A minibinder for a phosphoribosyltransferase domain

A protein surface that mixes charged side chains, polar loops and exposed hydrocarbon poses a problem of compensation: a partner must displace water from each part and offer suitable contacts in exchange. The target here, a phosphoribosyltransferase domain-containing protein from the Patescibacteria group, presented such a surface to a helical minibinder of 77 residues. All structures and binding outcomes described here were predicted by computation, and none was measured.

Target sequence: MEYYTLTIGSLKRELPLVLISPKLKIASVNLLGDRQMVEELSKMLSDKIKNIEFDFLVGPEVKVLPILHEISKILKKQRYVVCRKRIYGYMVLPVISKEKPGLVLDGRDAKLISGKKVLVLDDVVSTGRTIKTVDSLMARTNAKVVGHASLFKQGNKSDSMVTDLIYLIKLPLFPA

Starting binder: GKKAYKEFEKLMDDGFDELKGLVYFLDDQIQDIAYDWYLEIEEKHKKELDKNGKFDEKQIRKELKELLGDVRPALKQ

Co-folded model of the target and the binder:
């Protein structure tokens, strides 16, 4: 197994290189369970977005969830909003995107953010398609997307799709 | 016409379902890239359908098969 060494301040993490095609590898990022990395990267990203005026953070499940929570705490936002991959039983009048794959928002969250400013957050942005699906959901709720942020940008493919991405660290693509 | 669009939609939906099943266990980063590749295939052939009123089913099936074949090695990691 090949690894990419990620260094962030005093933190070091070995990211496994995984194939996405016969000729290309990416560094796989998994923040789930890594409290120290979540706290440190959330602080750094919070500093980059603190001067943007917005009411709520919004992001797609799953791996961004600790970051959504931690940044909302740092910036003193009372709630954040999660876009889910399917309809779940707790949802009331869910709002559904038309994209493939699509995202779903609980109607109560849709009501909360309607007419409000939101910042879209993801842990890793690769192609930008997931970010644009979140944007599509926000448009359906009449929420105003005022920015896009992530911890990592994987390569440059997202540049034409998400032109305003604020990110901390760029992860390169690796030949296989 | 309308029949060609429905046939195109079914072909692409069947390919999407197969891809979704194949990538289900992969890292989200890999899933995102595989889905973007699928969408590029769909967009390219949708443009041809819009322009010509018809689509090349053989070519679509070939491109979807190549996508699925390229993703399969990632499942062995």
């Amino acid at each position: 197994m090949e690894y990419y060494t990620l260094t962030i301040g005093s933190l070091k993490r070995e990211l496994p290189l995984v194939l996405i095609s016969p000729k290309l590898k990416i560094a796989s990022v998994n923040l789930l369970g890594d409290r120290q990395m979540v706290e440190e990267l959330s602080k750094m990203l919070s500093d980059k977005i603190k001067n943007i005026e917005f009411d709520f953070l919004v992001g797609p499940e799953v791996k961004v969830l600790p970051i959504l929570h931690e940044i909302s705490k740092i910036l003193k936002k009372q709630r954040y909003v999660v876009c889910r991959k399917r309809i779940y039983g707790y949802m009331v009048l869910p709002v559904i995107s038309k994209e493939k794959p699509g995202l779903v928002l609980d109607g109560r969250d849709a009501k909360l953010i309607s007419g409000k400013k939101v910042l879209v957050l993801d842990d890793v942005v690769s192609t930008g398609r997931t970010i644009k699906t979140v944007d599509s959901l926000m448009a359906r709720t009449n929420a105003k997307v005022v920015g896009h942020a992530s911890l990592f940008k994987q390569g440059n493919k997202s540049d034409s799709m998400v032109t305003d991405l604020i990110y901390l660290i760029k992860l390169p693509l690796f030949p296989a | 016409g309308k029949k060609a669009y429905k046939e195109f939609e079914k072909l692409m939906d069947d390919g999407f379902d197969e891809l979704k099943g194949l990538v289900y266990f992969l890292d989200d980063q890999i899933q995102d890239i595989a889905y973007d590749w699928y969408l590029e295939i769909e967009e390219k052939h949708k443009k041809e359908l819009d322009k010509n009123g018809k689509f090349d089913e053989k070519q679509i099936r070939k491109e979807l098969k190549e996508l699925l074949g390229d993703v399969r090695p990632a499942l062995k990691q």

The binder met the target mainly through its second helix. A script chose the edits, and each variant was built on and compared with the best design so far, called the baseline.

Under the first edits, D to Y at position 27 and Q to I at position 77, predicted binding was far worse. Binder D27, in a loop, had formed a salt bridge with target K63 and a hydrogen bond with S28. The terminal Q77 had rested against target V18 and L19 and bonded to the L19 backbone. Neither replacement could reproduce all of that polar chemistry, but the variant could not be placed reliably, and the blame could not be divided.

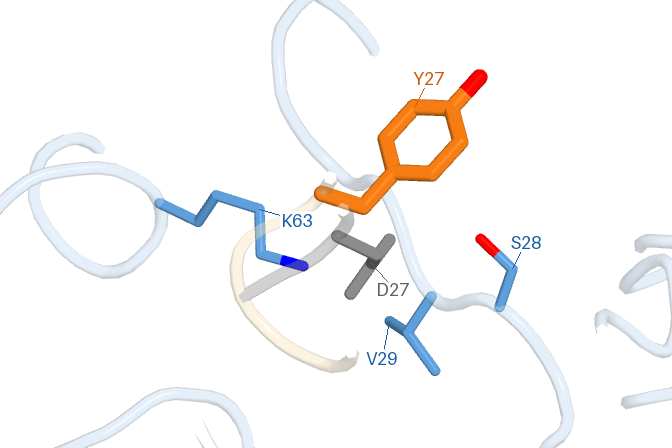
The D to Y edit at position 27, with the old side chain gray, the new one orange, and target S28, V29 and K63 blue. In every panel, a dashed line is a polar contact in that particular model; the text counts only contacts that most of the models share.

For F to Q at position 16, the prediction was strongly unfavorable. Binder F16, in the first helix, had lain against target K100 and P101, whose methylene chain and ring offer nonpolar surface to an aromatic face. No dependable bound structure emerged with glutamine, presumably a poor substitute for that face.

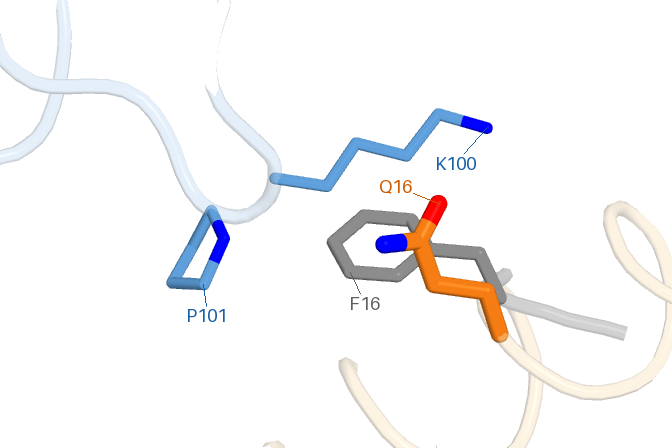
The F to Q edit at position 16, with target K100 and P101.

The modeled complex suggested that A to Y at position 34 tightened binding. Alanine, in the second helix, had made no lasting contact. Tyrosine reached target I20, pressing against it and hydrogen bonding to its backbone. Serving both the nonpolar and polar parts of one residue apparently outweighed a lost contact between binder D70 and target P22. This variant became the baseline.

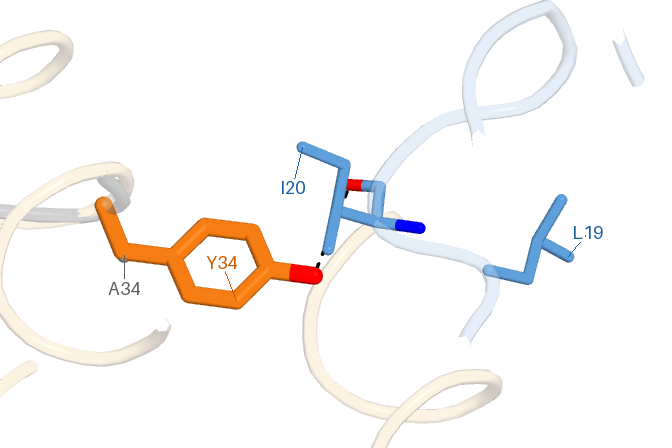
The A to Y edit at position 34, with target L19 and I20.

As far as predicted binding went, F to V at position 16 was detrimental. Valine still touched target K100 but no longer reached P101, and binder E42 lost its salt bridge to K100, although binder W37 gained contact with target I20. Nonpolar character alone seemed insufficient at position 16.

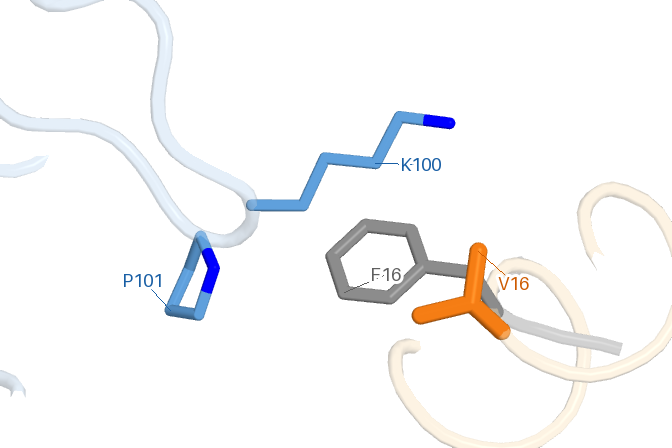
The F to V edit at position 16, with target K100 and P101.

Introduced together, F to W at position 16 and D to W at position 28 compromised the predicted affinity. Binder W16 kept contact with target K100 and P101. In the second helix, W28 lay against target K85 and P101, where aspartate had paired with the charge of K85. Binder W37 and D70 gained contacts with target I20 and P22, respectively, but the bridge from binder E42 to target K100 disappeared. The added packing may not have repaid the lost ion pairs.

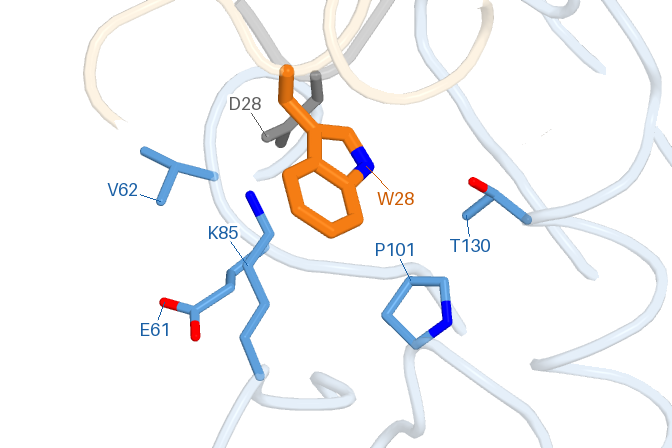
The D to W edit at position 28, with target E61, V62, K85, P101 and T130.

With D to N at position 36 and D to E at position 70, predicted binding was essentially unaffected. Binder D36 had formed salt bridges with target R129 and K157; neutral asparagine stayed against T127 and R129 and hydrogen bonded to the arginine. In the third helix, position 70 shifted its contact from target S21 to P22. Binder E43 gained a bridge to target R129, and binder D32 a contact with target T127, perhaps offsetting the loss. The edits were not kept.

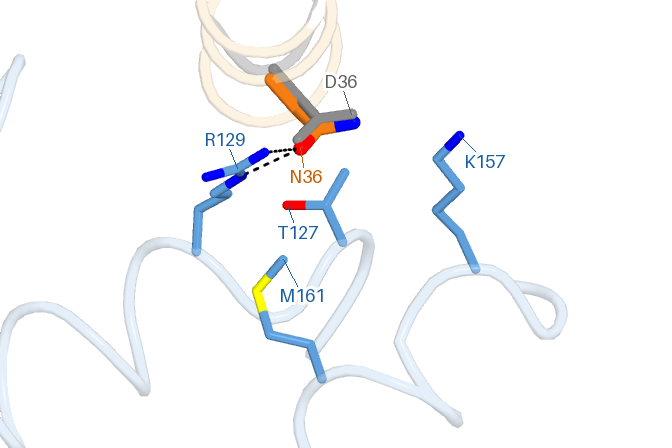
The D to N edit at position 36, with target T127, R129, K157 and M161.

The computed verdict on Y to M at position 34 with Y to R at position 35 was strongly unfavorable. Methionine could not supply the hydroxyl that bonded to the backbone of target I20, and arginine replaced a ring lying on target P101 with a positive charge near a basic surface. Either could have mattered, since the resulting complex was too uncertain to interpret.

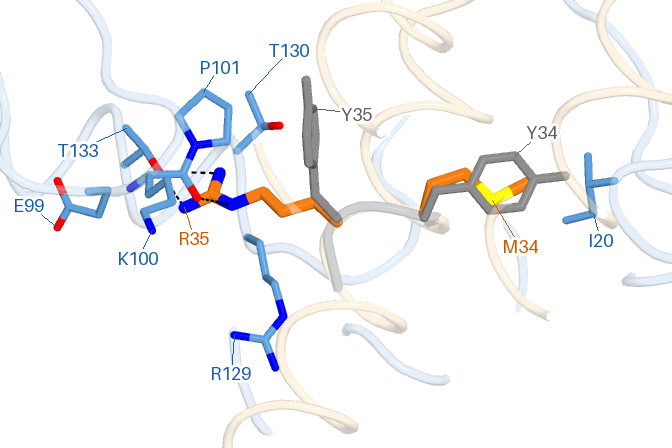
The edits Y to M at position 34 and Y to R at position 35, with target residues including I20, K100, P101 and R129.

Modeling suggested that D to F at position 28 with D to E at position 70 greatly loosened binding. No trustworthy arrangement of the partners was found. Phenylalanine could not replace the salt bridge from binder D28 to target K85. Because the edit at position 70, beside target S21, had earlier appeared in a neutral variant, suspicion fell on position 28, though it was not tested alone.

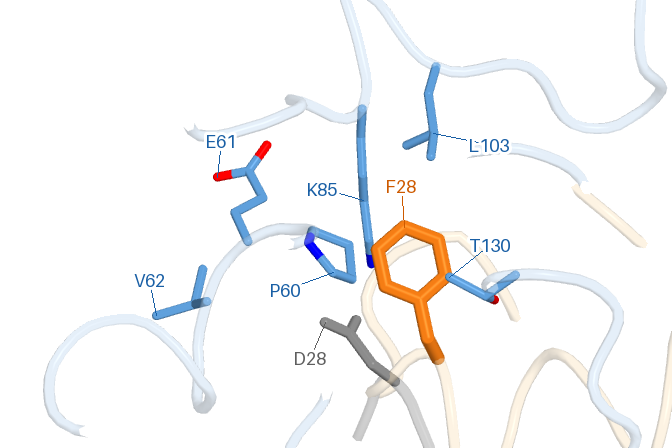
The D to F edit at position 28, with target residues including E61, V62 and K85.

In terms of expected binding, F to Y at position 16 with D to Y at position 27 was detrimental. Binder Y16 touched target K100 but not P101, Y27 leaned on target S28 in place of the salt bridge to K63, and binder E42 again parted from target K100. Both edits added or removed polar chemistry at an established contact, and either might have been responsible.

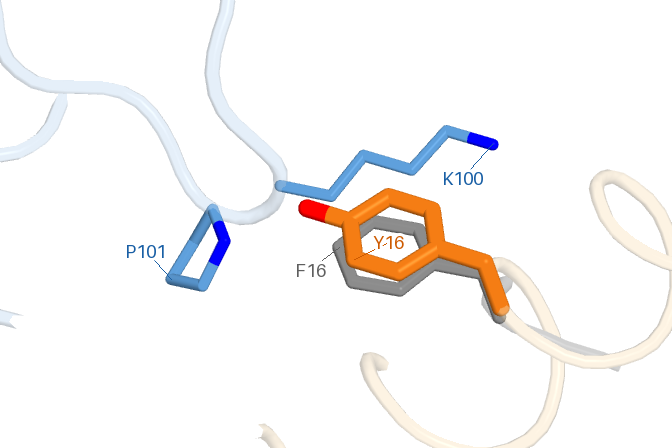
The F to Y edit at position 16, with target K100 and P101.

Placed in the binder, Q to F at position 29 and Y to K at position 35 severely compromised the computed affinity. Binder Q29 had fitted against target I26 and V124 while hydrogen bonding to Q154 and the backbone of A27 and V29. An amide can both donate and accept such bonds, which a phenyl ring cannot match. Lysine also removed the ring that had met target P101. These explanations remained inferences, as the variant had no reliable placement.

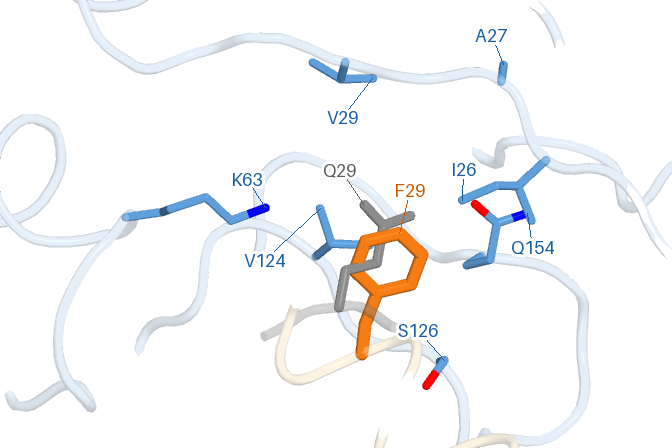
The Q to F edit at position 29, with target residues including I26, A27, V29, V124 and Q154.

Under D to E at position 32 and D to Y at position 70, predicted binding was better. Binder D32 had hydrogen bonded to target T130. Glutamate, longer by a methylene, reached the side chains and backbone of both T127 and T130, a setting well suited to a carboxylate. Binder Y70 covered target P22 as well as S21. Either gain could have contributed, and both edits entered the baseline.

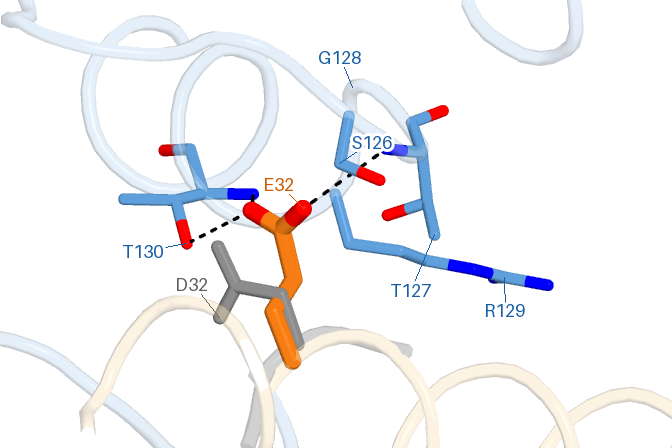
The D to E edit at position 32, with target S126, T127, G128, R129 and T130.

For F to K at position 16 with D to N at position 27, the modeled effect was highly unfavorable. Binder N27 hydrogen bonded to target S28 and K63 but gave up the ion pair. Binder K16 lost target P101 and lay against K100, which in turn lost its bonds to binder D13, Y38 and E42. Setting like charges together plausibly disrupted that whole cluster.

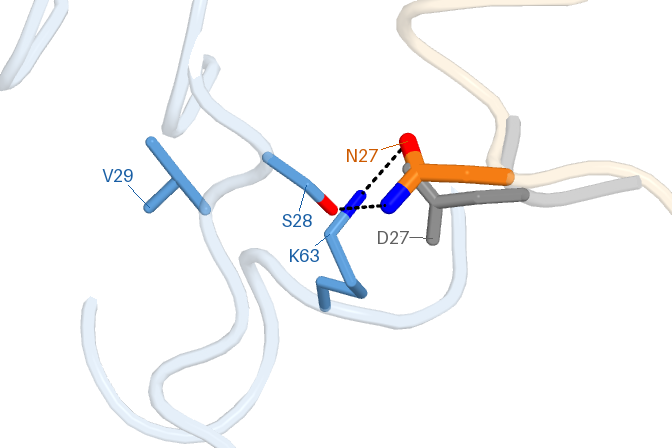
The D to N edit at position 27, with target S28, V29 and K63.

The modeled complex indicated that W to M at position 37 with E to D at position 40 left binding about the same. In the second helix, W37 had held no steady contact, and methionine only grazed target I20. Binder D40 kept the bridge to target K157 and added one to R129, so the shorter acid appeared serviceable. Binder D27 gained packing against target K63, while binder E32 lost a hydrogen bond to target T127. The baseline stood.

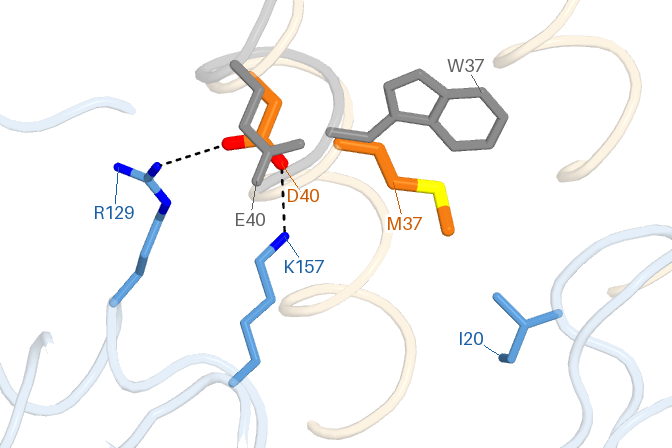
The edits E to D at position 40 and W to M at position 37, with target I20, R129 and K157.

As for predicted binding, Y to Q at position 35 with E to K at position 42 was very detrimental. Binder Q35 still touched target P101, but K42 found no lasting partner where glutamate had paired with target K100. Binder Y38 also lost its bond to K100, and binder I33 its contact with target I20. Charge reversal was a likely cause, although the missing ring could also have counted.

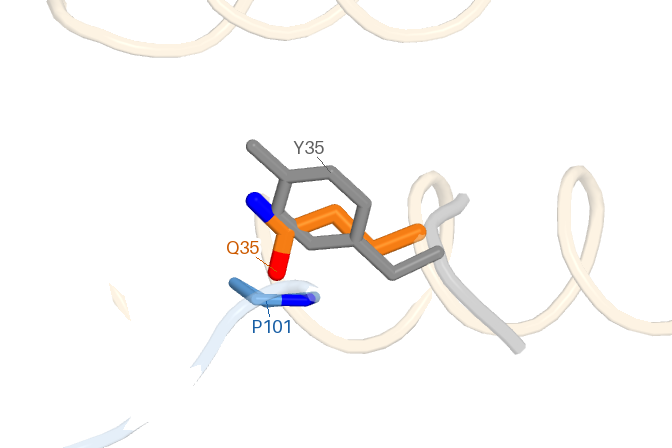
The Y to Q edit at position 35, with target P101.

Introduced into the binder, Y to N at position 34 and Y to I at position 70 gave a much poorer predicted affinity. Isoleucine retained the contacts with target S21 and P22, whereas asparagine, probably too short, lost hold of I20. Binder Q29 and Q77 lost their bonds to the backbone of target A27 and L19, respectively, and binder I30 left target I20. The pattern pointed toward position 34 without isolating it.

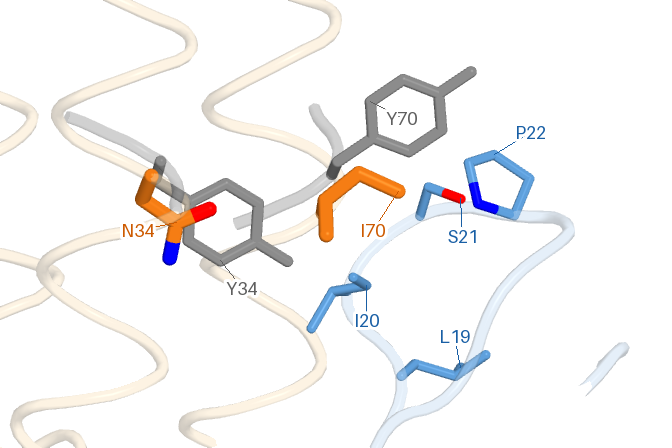
The edits Y to I at position 70 and Y to N at position 34, with target L19, I20, S21 and P22.

Modeling suggested that W to M at position 37 with P to A at position 73 tightened binding. Binder M37 again only brushed target I20, position 73 made no steady contact before or after, and binder D27 gained packing against target K63. These contacts did little to explain the result. Replacing proline might have steadied the third helix, but that edit was never tested alone. Both edits were kept.

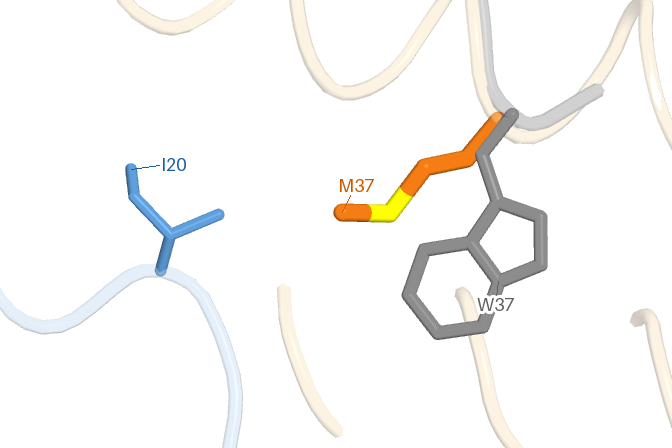
The W to M edit at position 37, with target I20.

This variant, carrying E32, Y34, M37, Y70 and A73, was the best overall. Its interface was modeled with confidence, and it was predicted to bind far better than the starting design.

Final binder: GKKAYKEFEKLMDDGFDELKGLVYFLDDQIQEIYYDMYLEIEEKHKKELDKNGKFDEKQIRKELKELLGYVRAALKQ

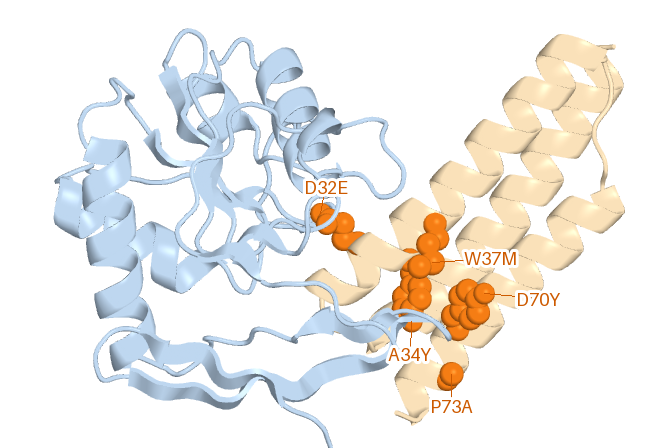
The final complex, with the target pale blue, the binder pale orange, and side chains that differ from the start as orange spheres.

The predictions favored a binder that met the basic side chains of this target with acids: binder D27 at target K63, D28 at K85, D13 and E42 at K100, and D36, E40 and E43 around R129 and K157. That last region tolerated conservative edits. They also favored rings on nonpolar patches, with binder F16 and Y35 at target P101 and Y70 at S21 and P22. The clearest evidence, from single edits, supported phenylalanine at position 16 and a tyrosine at position 34 that both covered target I20 and bonded to its backbone. The preferred design further engaged the target backbone through an amide at position 29 and a long carboxylate at position 32, set binder I30 and I33 against target I20, and carried methionine at 37 with alanine at 73. The predictions disfavored every variant that replaced F16 or Y34, put a ring at position 27, 28 or 29, or brought positive charge to position 16, 35 or 42, although most of those edits were tested only in pairs.